User: The target is a DUF192 domain-containing protein: MKISRADSEAERRLGLSGRESMPKNEGMLFIFDRPGRYAFWMKGMKFPLDFIWIAGDKITEITGKVGIDQMNLRPQQPVDKILEVNSGWAAEHQIKIGDTVKYESVSN

The starting nanobody, numbered sequentially along its chain, is: EVQLVESGGGLVQPGRSLTLSCAASGFTVSDAWMGWYRQAPGKQRELVAAIYGELLIYADSVKGRFTISRDNAKNSIYLQMNSLRPEDTALYYCAASLPRSPDTYWGQGTQVTVSS

Modelled complex:
């Protein structure tokens, strides 16, 4: 329930669109096979987001307070992962460009 | 109600290791954003490492040296700090962000001092 993964074509196309809201610390991680300047938009979104752009395991760009009217958003450099979270989340947790992001199956 | 209790700090020589622990009560750690932050004298508090679900985040300055982990059975998080350097000297705080609370909860901190 924390960070959903979108690593298939169908999952990436669906994204968070159509949802009324998202719990405070929930988000979606989009995973691509190759680096690219992928275009994202807020079509079908009902709440604002932060976009955290990741190349390899490093955060290279953060776009904050992306409103539901944003239609064409791209990173300045190629990325292979994008983390979408509620607007203001990156600042609240002091996440910054240069930080390392990893995700692993968590063992109990 | 919500409490975070840090332990494991101390004085160590450069190159040595320490493990910090944060025992949580009043919530389940697996449901929360959990993080280690640090503040050195005269500096702003900074994120060191965080864990939320399968997501792990590390500050660039500690990548490859520090490892955050979670033990759900003990409702605790840990910070394994290897290859400690004098610049790692700081007061280390455990923090939690819960989905149904606007507040961030902080422990009292545990001091880590790396000196010859």
């Amino acid at each position: 329930m924390k960070i959903s993964r979108a690593d298939s074509e169908a999952e990436r196309r669906l994204g968070l669109s159509g949802r009324e809201s998202m719990p405070k610390n929930e988000g979606m991680l989009f995973i691509f096979d190759r680096p690219g300047r992928y275009a994202f938009w807020m079509k079908g979104m009902k709440f604002p987001l932060d976009f955290i752009w990741i190349a390899g395991d490093k955060i290279t760009e953060i776009t904050g307070k992306v409103g539901i009217d944003q239609m064409n958003l791209r990173p300045q450099q190629p990325v292979d992962k994008i983390l979408e979270v509620n607007s203001g989340w990156a600042a609240e947790h002091q996440i910054k460009i240069g930080d390392t992001v990893k995700y692993e199956s968590v063992s109990n | 109600e919500v409490q975070l209790v840090e332990s494991g700090g101390g004085l160590v020589q450069p190159g040595r290791s320490l493990t910090l622990s944060c025992a949580a009560s009043g919530f389940t750690v697996s449901d929360a954003w959990m993080g280690w932050y640090r503040q050195a004298p005269g500096k702003q508090r900074e994120l060191v490492a965080a864990i939320y679900g399968e997501l792990l985040i590390y500050a660039d300055s500690v990548k490859g040296r520090f490892t955050i982990s979670r033990d759900n059975a003990k409702n605790s998080i840990y910070l394994q700090m290897n290859s400690l350097r004098p610049e790692d000297t700081a007061l280390y705080y455990c923090a939690a962000s819960l989905p149904r609370s606007p507040d961030t909860y902080w422990g009292q901190g545990t001091q880590v001092t790396v000196s010859s």

Advisor: All structures and binding effects here are predictions, as none of these binders has been made or measured.

User: What does S30T in the binder do in the first round?

Advisor: It is predicted to destabilize the complex. Ser30, in CDR1, has no steady contact with the target, and threonine only grazes the target's Met1. These contacts do not explain the loss. The starting design remains the parent sequence.

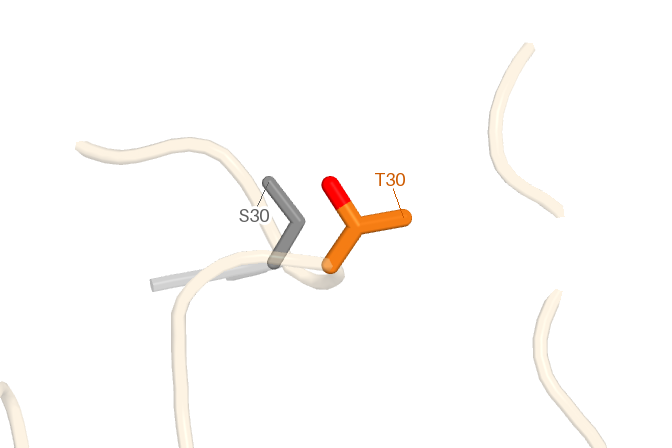
S30T is shown with the old side chain in gray and the new one in orange, and no target residue, otherwise drawn in blue, is near enough to appear. Here and below, any dashes link polar atoms that lie close in one sampled model; some don't hold up in repeat predictions, and the text doesn't count them.

User: What about S30N together with Y52I?

Advisor: The pair is predicted to destabilize the complex. In CDR2, Tyr52 rests against the target's Lys2, Ile3 and Asn25 and hydrogen-bonds to the Asn25 backbone. Isoleucine lacks that bond and meets Met1, Ile3 and Trp89. The binder's Asp31 gains a backbone bond to Met1, but its Trp33 loses a hydrogen bond to the target's His93. Asn30 hardly reaches the target, though either substitution could contribute.

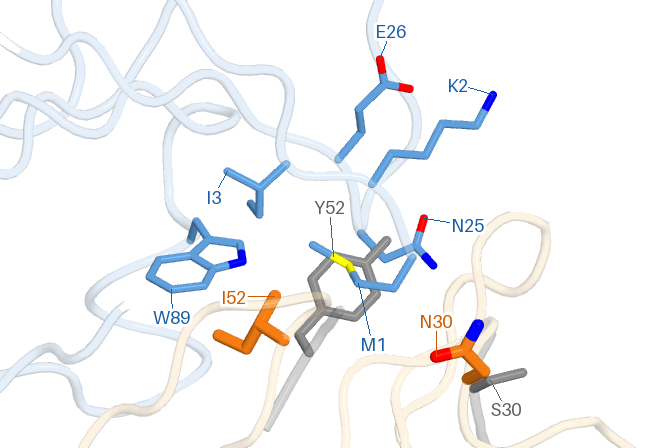
Y52I and S30N are shown with target residues Met1, Lys2, Ile3, Asn25 and Trp89.

User: How do E54D and Y58F fare?

Advisor: Together they are predicted to destabilize the complex. Both CDR2 positions keep their backbone hydrogen bonds, 54 to the target's Glu104 and 58 to its Thr100. Asp54 adds contact with the target's Tyr103 and Phe58 leans on Thr100, so the contacts offer no clear cause.

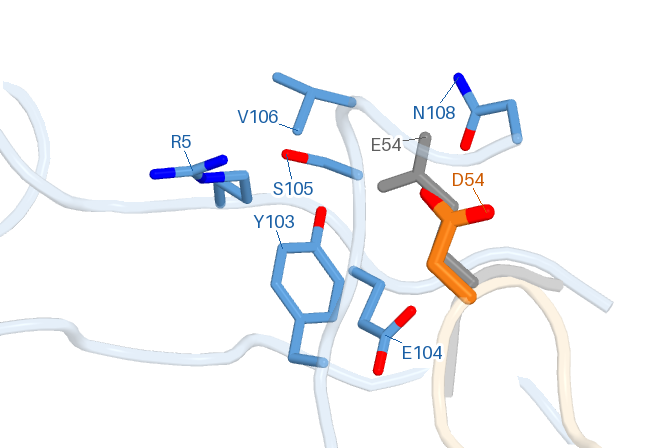
E54D appears beside target residues Arg5, Tyr103, Glu104 and Ser105.

User: What happens with L56M and S97M?

Advisor: They are predicted to destabilize the complex greatly. In the parent sequence, Leu56 of CDR2 pairs its backbone with the target's Lys102, while Ser97 of CDR3 hydrogen-bonds to the target's Lys24 and Asn25. The variant cannot be placed reliably on the target. Trading a small hydroxyl for a long nonpolar chain may hurt, but the two effects cannot be separated.

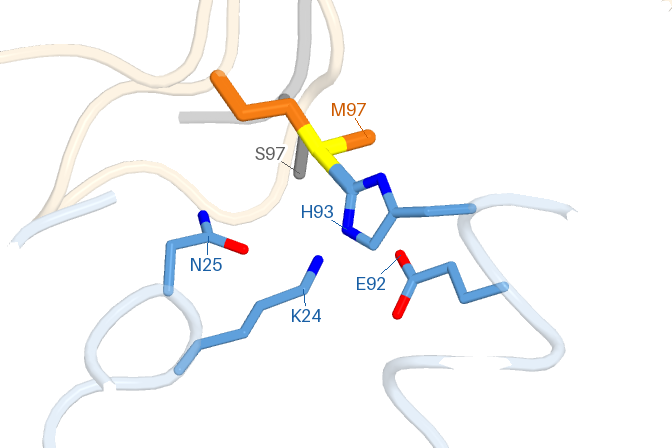
S97M is shown with target residues Lys24, Asn25, Glu92 and His93.

User: And Y52P?

Advisor: This substitution is predicted to destabilize the complex severely, leaving no dependable binding arrangement. Proline lacks tyrosine's reach and the hydroxyl that can bond to the target's Asn25 backbone. Presumably the surrounding residues of this parent sequence do not make up for that loss.

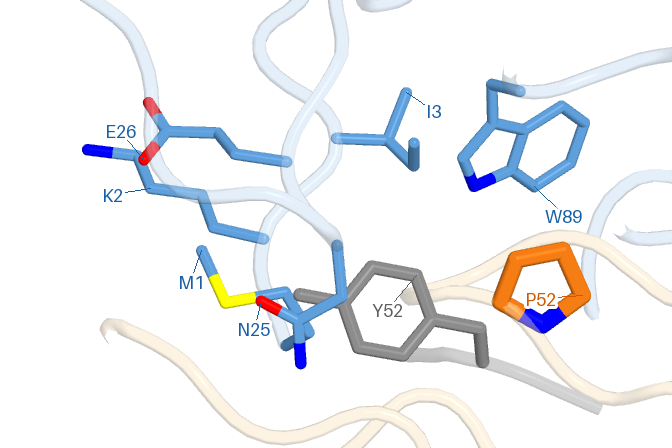
Y52P appears among target residues Met1, Lys2, Ile3, Asn25 and Trp89.

User: What does S30D do?

Advisor: Aspartate here is predicted to destabilize the complex. Where serine has no lasting contact, it just brushes the target's Met1, as threonine and asparagine do. The interface gives no evident reason for preferring serine.

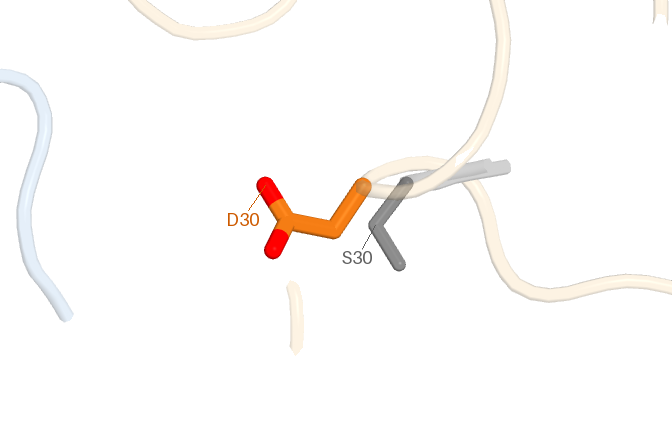
S30D is shown with no target residue close enough to draw.

User: How does the round with I57V turn out?

Advisor: I57V is predicted to destabilize the complex strongly. Ile57, in CDR2, lies against the target's Ile95. Valine keeps that contact, but the binder's Trp33 loses its hydrogen bond to the target's His93. Being a carbon smaller, valine may fill this hydrophobic spot less snugly.

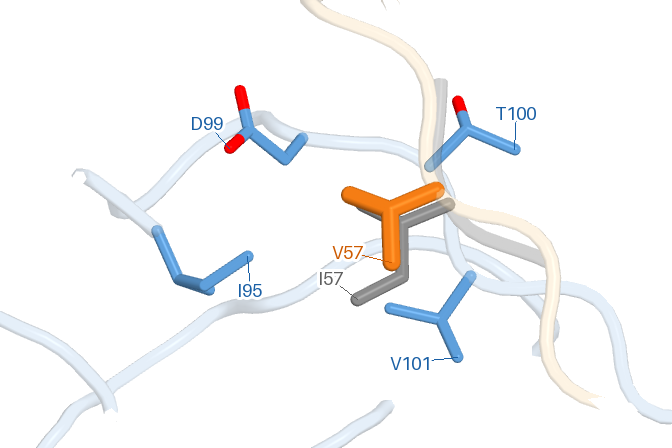
I57V is shown with target residues Ile95, Asp99, Thr100 and Val101.

User: And I57F at the same position?

Advisor: It too is predicted to destabilize the complex strongly. Phenylalanine retains the target's Ile95 and also reaches Val101, while the binder's Leu55 picks up the target's Tyr103. Added contact need not mean a better fit. With both a smaller and a larger side chain disfavored, the site seems to suit isoleucine's shape.

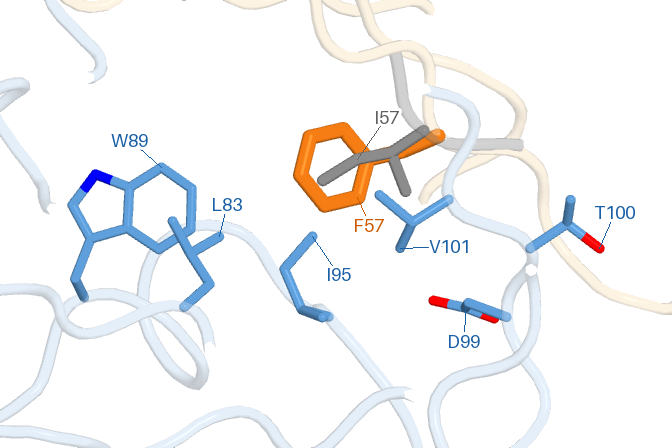
I57F appears with target residues Leu83, Trp89, Ile95 and Val101.

User: What about W33Y with Y58L?

Advisor: The combination is predicted to destabilize the complex. Trp33, in CDR1, touches the target's Trp89, His93 and Ile95. Tyrosine stays against the helical Trp89 and His93 but gives up Ile95 and the hydrogen bond to His93. Leu58 preserves the backbone bond to the target's Thr100. Some packing is gained nearby, and the loss cannot be assigned to either substitution alone.

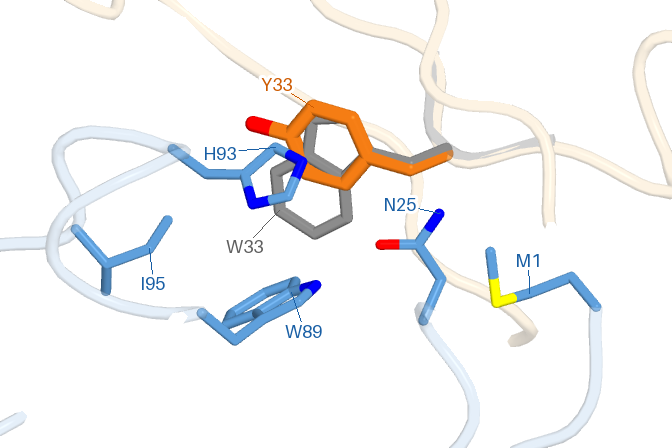
W33Y is shown with target residues Trp89, His93 and Ile95.

User: What does E54F do?

Advisor: E54F is predicted to stabilize the complex, and it enters the parent sequence. Glu54 lies against the target's Glu104 and Ser105. Phenylalanine keeps the backbone bond to Glu104 while settling against the target's Ile3, Arg5, Leu29 and Tyr103. The binder's neighboring Leu55 also gains contact with Leu83 and Tyr103. The likely benefit is that a ring covers a largely hydrophobic patch, replacing an acid that sat beside another acid.

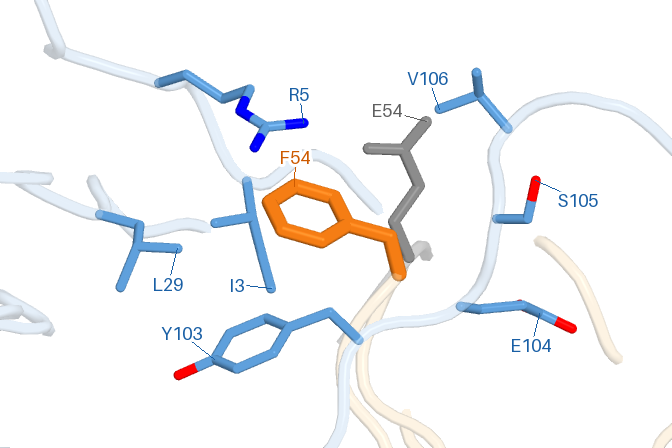
E54F appears among target residues Ile3, Arg5, Leu29, Tyr103 and Glu104.

User: With Phe54 in place, how does D31M fare?

Advisor: It is predicted to destabilize the complex. At this CDR1 position, aspartate and methionine both only skim the target's Met1, which leaves the difference unexplained.

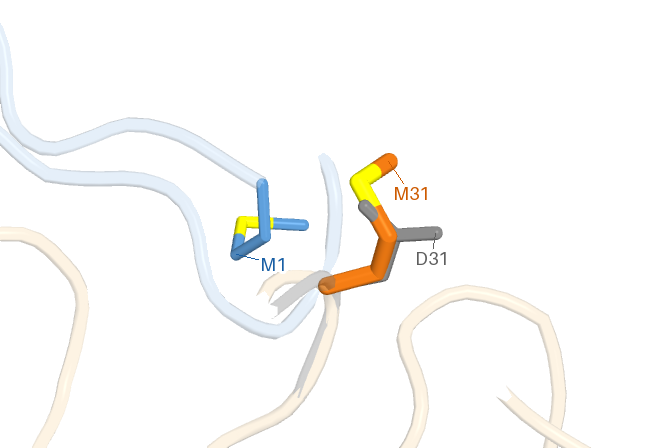
D31M is shown near the target's Met1.

User: And D31V?

Advisor: Valine is also predicted to destabilize the complex. The faint contact with the target's Met1 disappears. The binder's Leu47 gains contact with Ile95 on the target, but its Tyr52 loses Trp89 and a bond to the Glu26 backbone, and its Leu55 loses Ile3. Asp31 may matter indirectly, through loop shape.

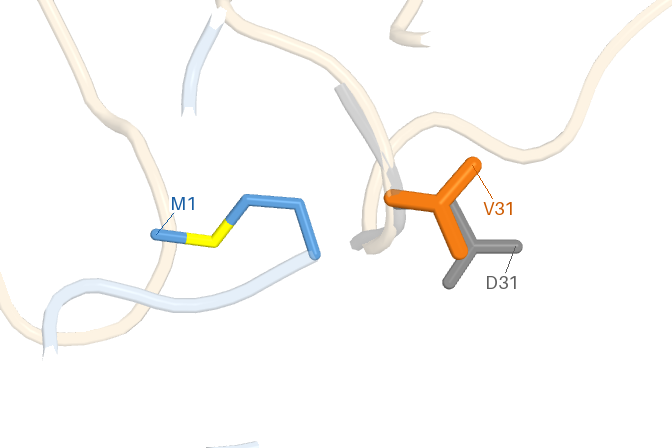
D31V is shown near the target's Met1.

User: What comes of combining W33L and Y52M?

Advisor: These substitutions are predicted to destabilize the complex. In the current parent sequence, Tyr52 contacts the target's Met1, Ile3, Asn25, Leu83, Val85 and Trp89 and bonds to the backbones of Asn25 and Glu26. Methionine retains only Met1 and Trp89. Leu33 keeps the target's Trp89 and His93 but exchanges Ile95 for Met1. Gains elsewhere, including a backbone bond from the binder's Ser30 to Met1, apparently fall short of compensating.

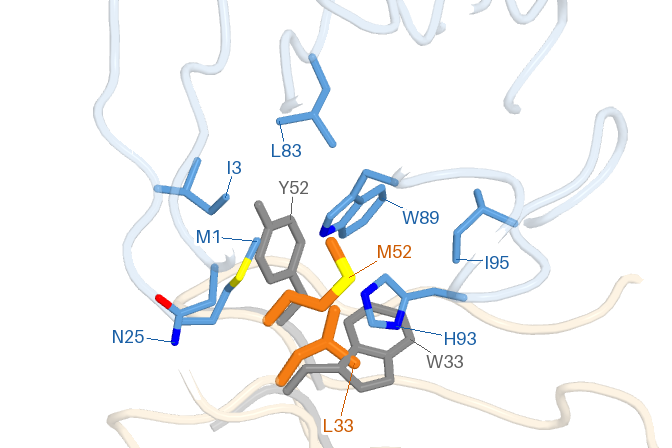
Y52M and W33L appear with target residues Met1, Ile3, Asn25, Trp89, His93 and Ile95.

User: What about Y52L alone?

Advisor: Leucine is predicted to destabilize the complex. It keeps only the target's Met1 and Trp89 from tyrosine's broad footprint. In CDR3, Ser97 and Ser101 also lose hydrogen bonds to the target loop bearing Lys24 and Asn25, suggesting that the effect spreads beyond position 52.

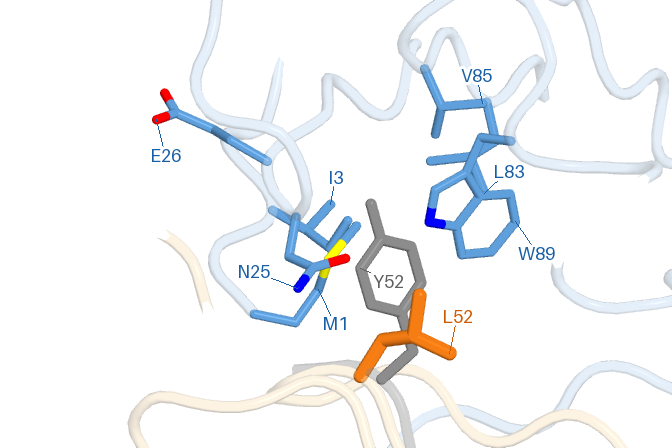
Y52L is shown with target residues Met1, Ile3, Asn25, Glu26 and Trp89.

User: How does L55G do?

Advisor: It is predicted to destabilize the complex sharply, and no credible bound position emerges. Leu55, in CDR2, nestles among the target's Ile3, Leu83, Val101 and Tyr103. Glycine probably leaves this hydrophobic surface uncovered and makes the binder's backbone more flexible.

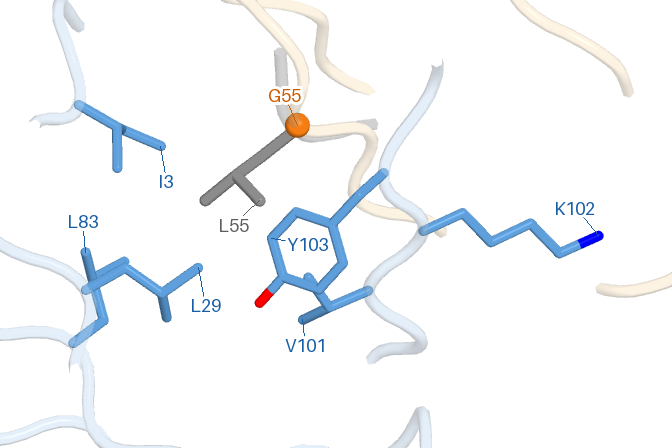
L55G appears among target residues Ile3, Leu83, Val101 and Tyr103.

User: And the round with L55D and T104H?

Advisor: That pair is predicted to destabilize the complex greatly, again without a reliable placement. The binder's Thr104, in CDR3, has only marginal contact with the target's Glu92. Putting a charge into the hydrophobic site of Leu55 seems the likelier problem, although this round does not isolate it.

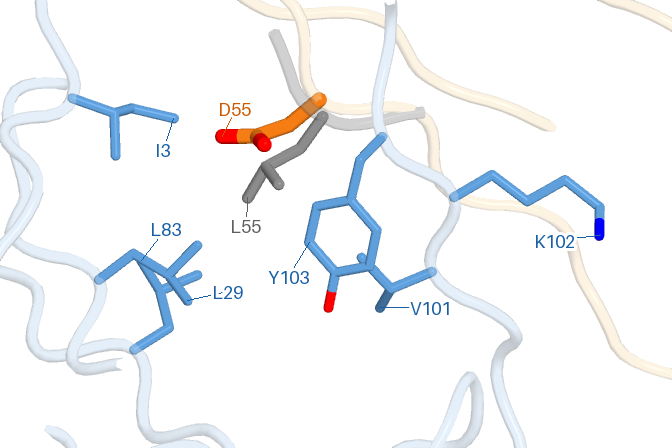
L55D is laid onto the parent sequence's pose, beside target residues Ile3, Leu83, Val101 and Tyr103.

User: What do W33F and Y52P do together?

Advisor: They are predicted to stabilize the complex, and both join the parent sequence. Phe33 holds the target's Trp89 and His93 and trades Ile95 for Met1. Pro52 touches only Met1 and Trp89, giving up tyrosine's hydrogen bonds. The binder's backbone makes new ones, from Ser30 and Ala32 to the target's Met1 and from Asp31 to its Asn25, although CDR3 loses some bonding to Lys24 and Asn25.

The smaller rings may let CDR1 close around Met1, but size cannot be everything, given the result for W33L with Y52M. Y52P alone is strongly disfavored in the starting design, so its effect appears to depend on Phe33, Phe54 or both.

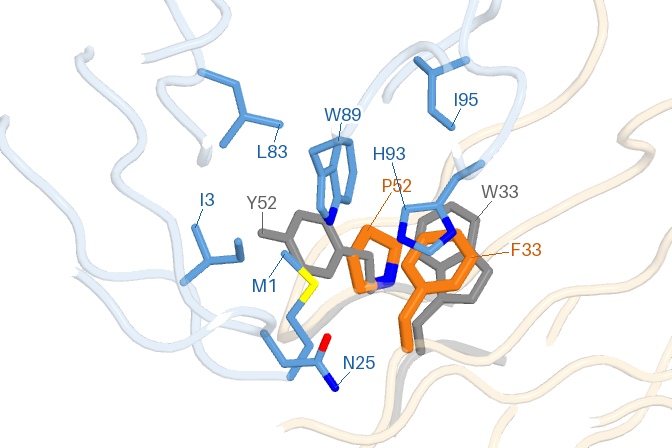
Y52P and W33F are shown with target residues Met1, Asn25, Trp89, His93 and Ile95.

User: What does F33I do from there?

Advisor: It is predicted to destabilize the complex substantially. Isoleucine keeps phenylalanine's partners on the target, Met1, Trp89 and His93, and adds Asn25, but the binder's Gly53 loses its backbone bond to Met1. A flat ring may fit here better than a branched chain, though the contacts only partly explain so large a loss.

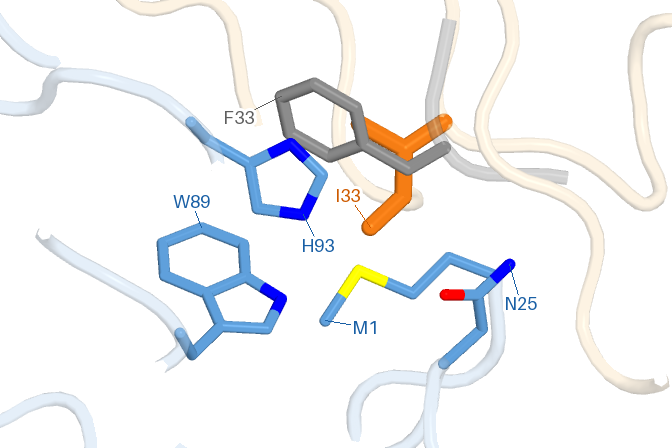
F33I appears with target residues Met1, Asn25, Trp89 and His93.

User: Which design ranks best overall?

Advisor: The one carrying W33F, Y52P and E54F, which together are predicted to stabilize the complex greatly relative to the start. Its sequence is: EVQLVESGGGLVQPGRSLTLSCAASGFTVSDAFMGWYRQAPGKQRELVAAIPGFLLIYADSVKGRFTISRDNAKNSIYLQMNSLRPEDTALYYCAASLPRSPDTYWGQGTQVTVSS

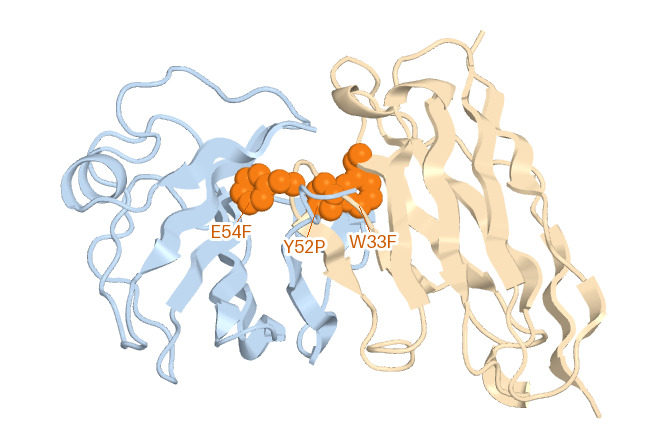
The whole complex shows the target in pale blue and the binder in pale orange, with the W33F, Y52P and E54F side chains as orange spheres.

User: What does this target want from a binder?

Advisor: The predictions favor a CDR2 whose backbone, at positions 54, 56 and 58, pairs with the target's Glu104, Lys102 and Thr100 while its side chains cover the adjoining hydrophobic surface. That means an aromatic ring at 54 against the target's Ile3, Leu29 and Tyr103, leucine at 55 against Leu83 and Val101, and isoleucine at 57 against Ile95.

Alongside Phe54, they favor the binder's Phe33 and Pro52 as a pair against the target's Met1 and Trp89, with nearby backbone groups bonding to Met1. Polar contacts complete the modelled interface. The binder's Ser97 and Ser101 engage the target loop around Lys24, while framework residues Asp60, Lys63 and Arg70 form salt bridges with the target's Lys58, Asp57 and Glu104, although no round probes those bridges.

In the binder, the predictions argue against glycine or a negative charge at 55, resizing 57, aliphatic residues at 33, and replacing Tyr52 on its own. They also favor keeping Ser30 and Asp31, even though those side chains make little direct contact with the target.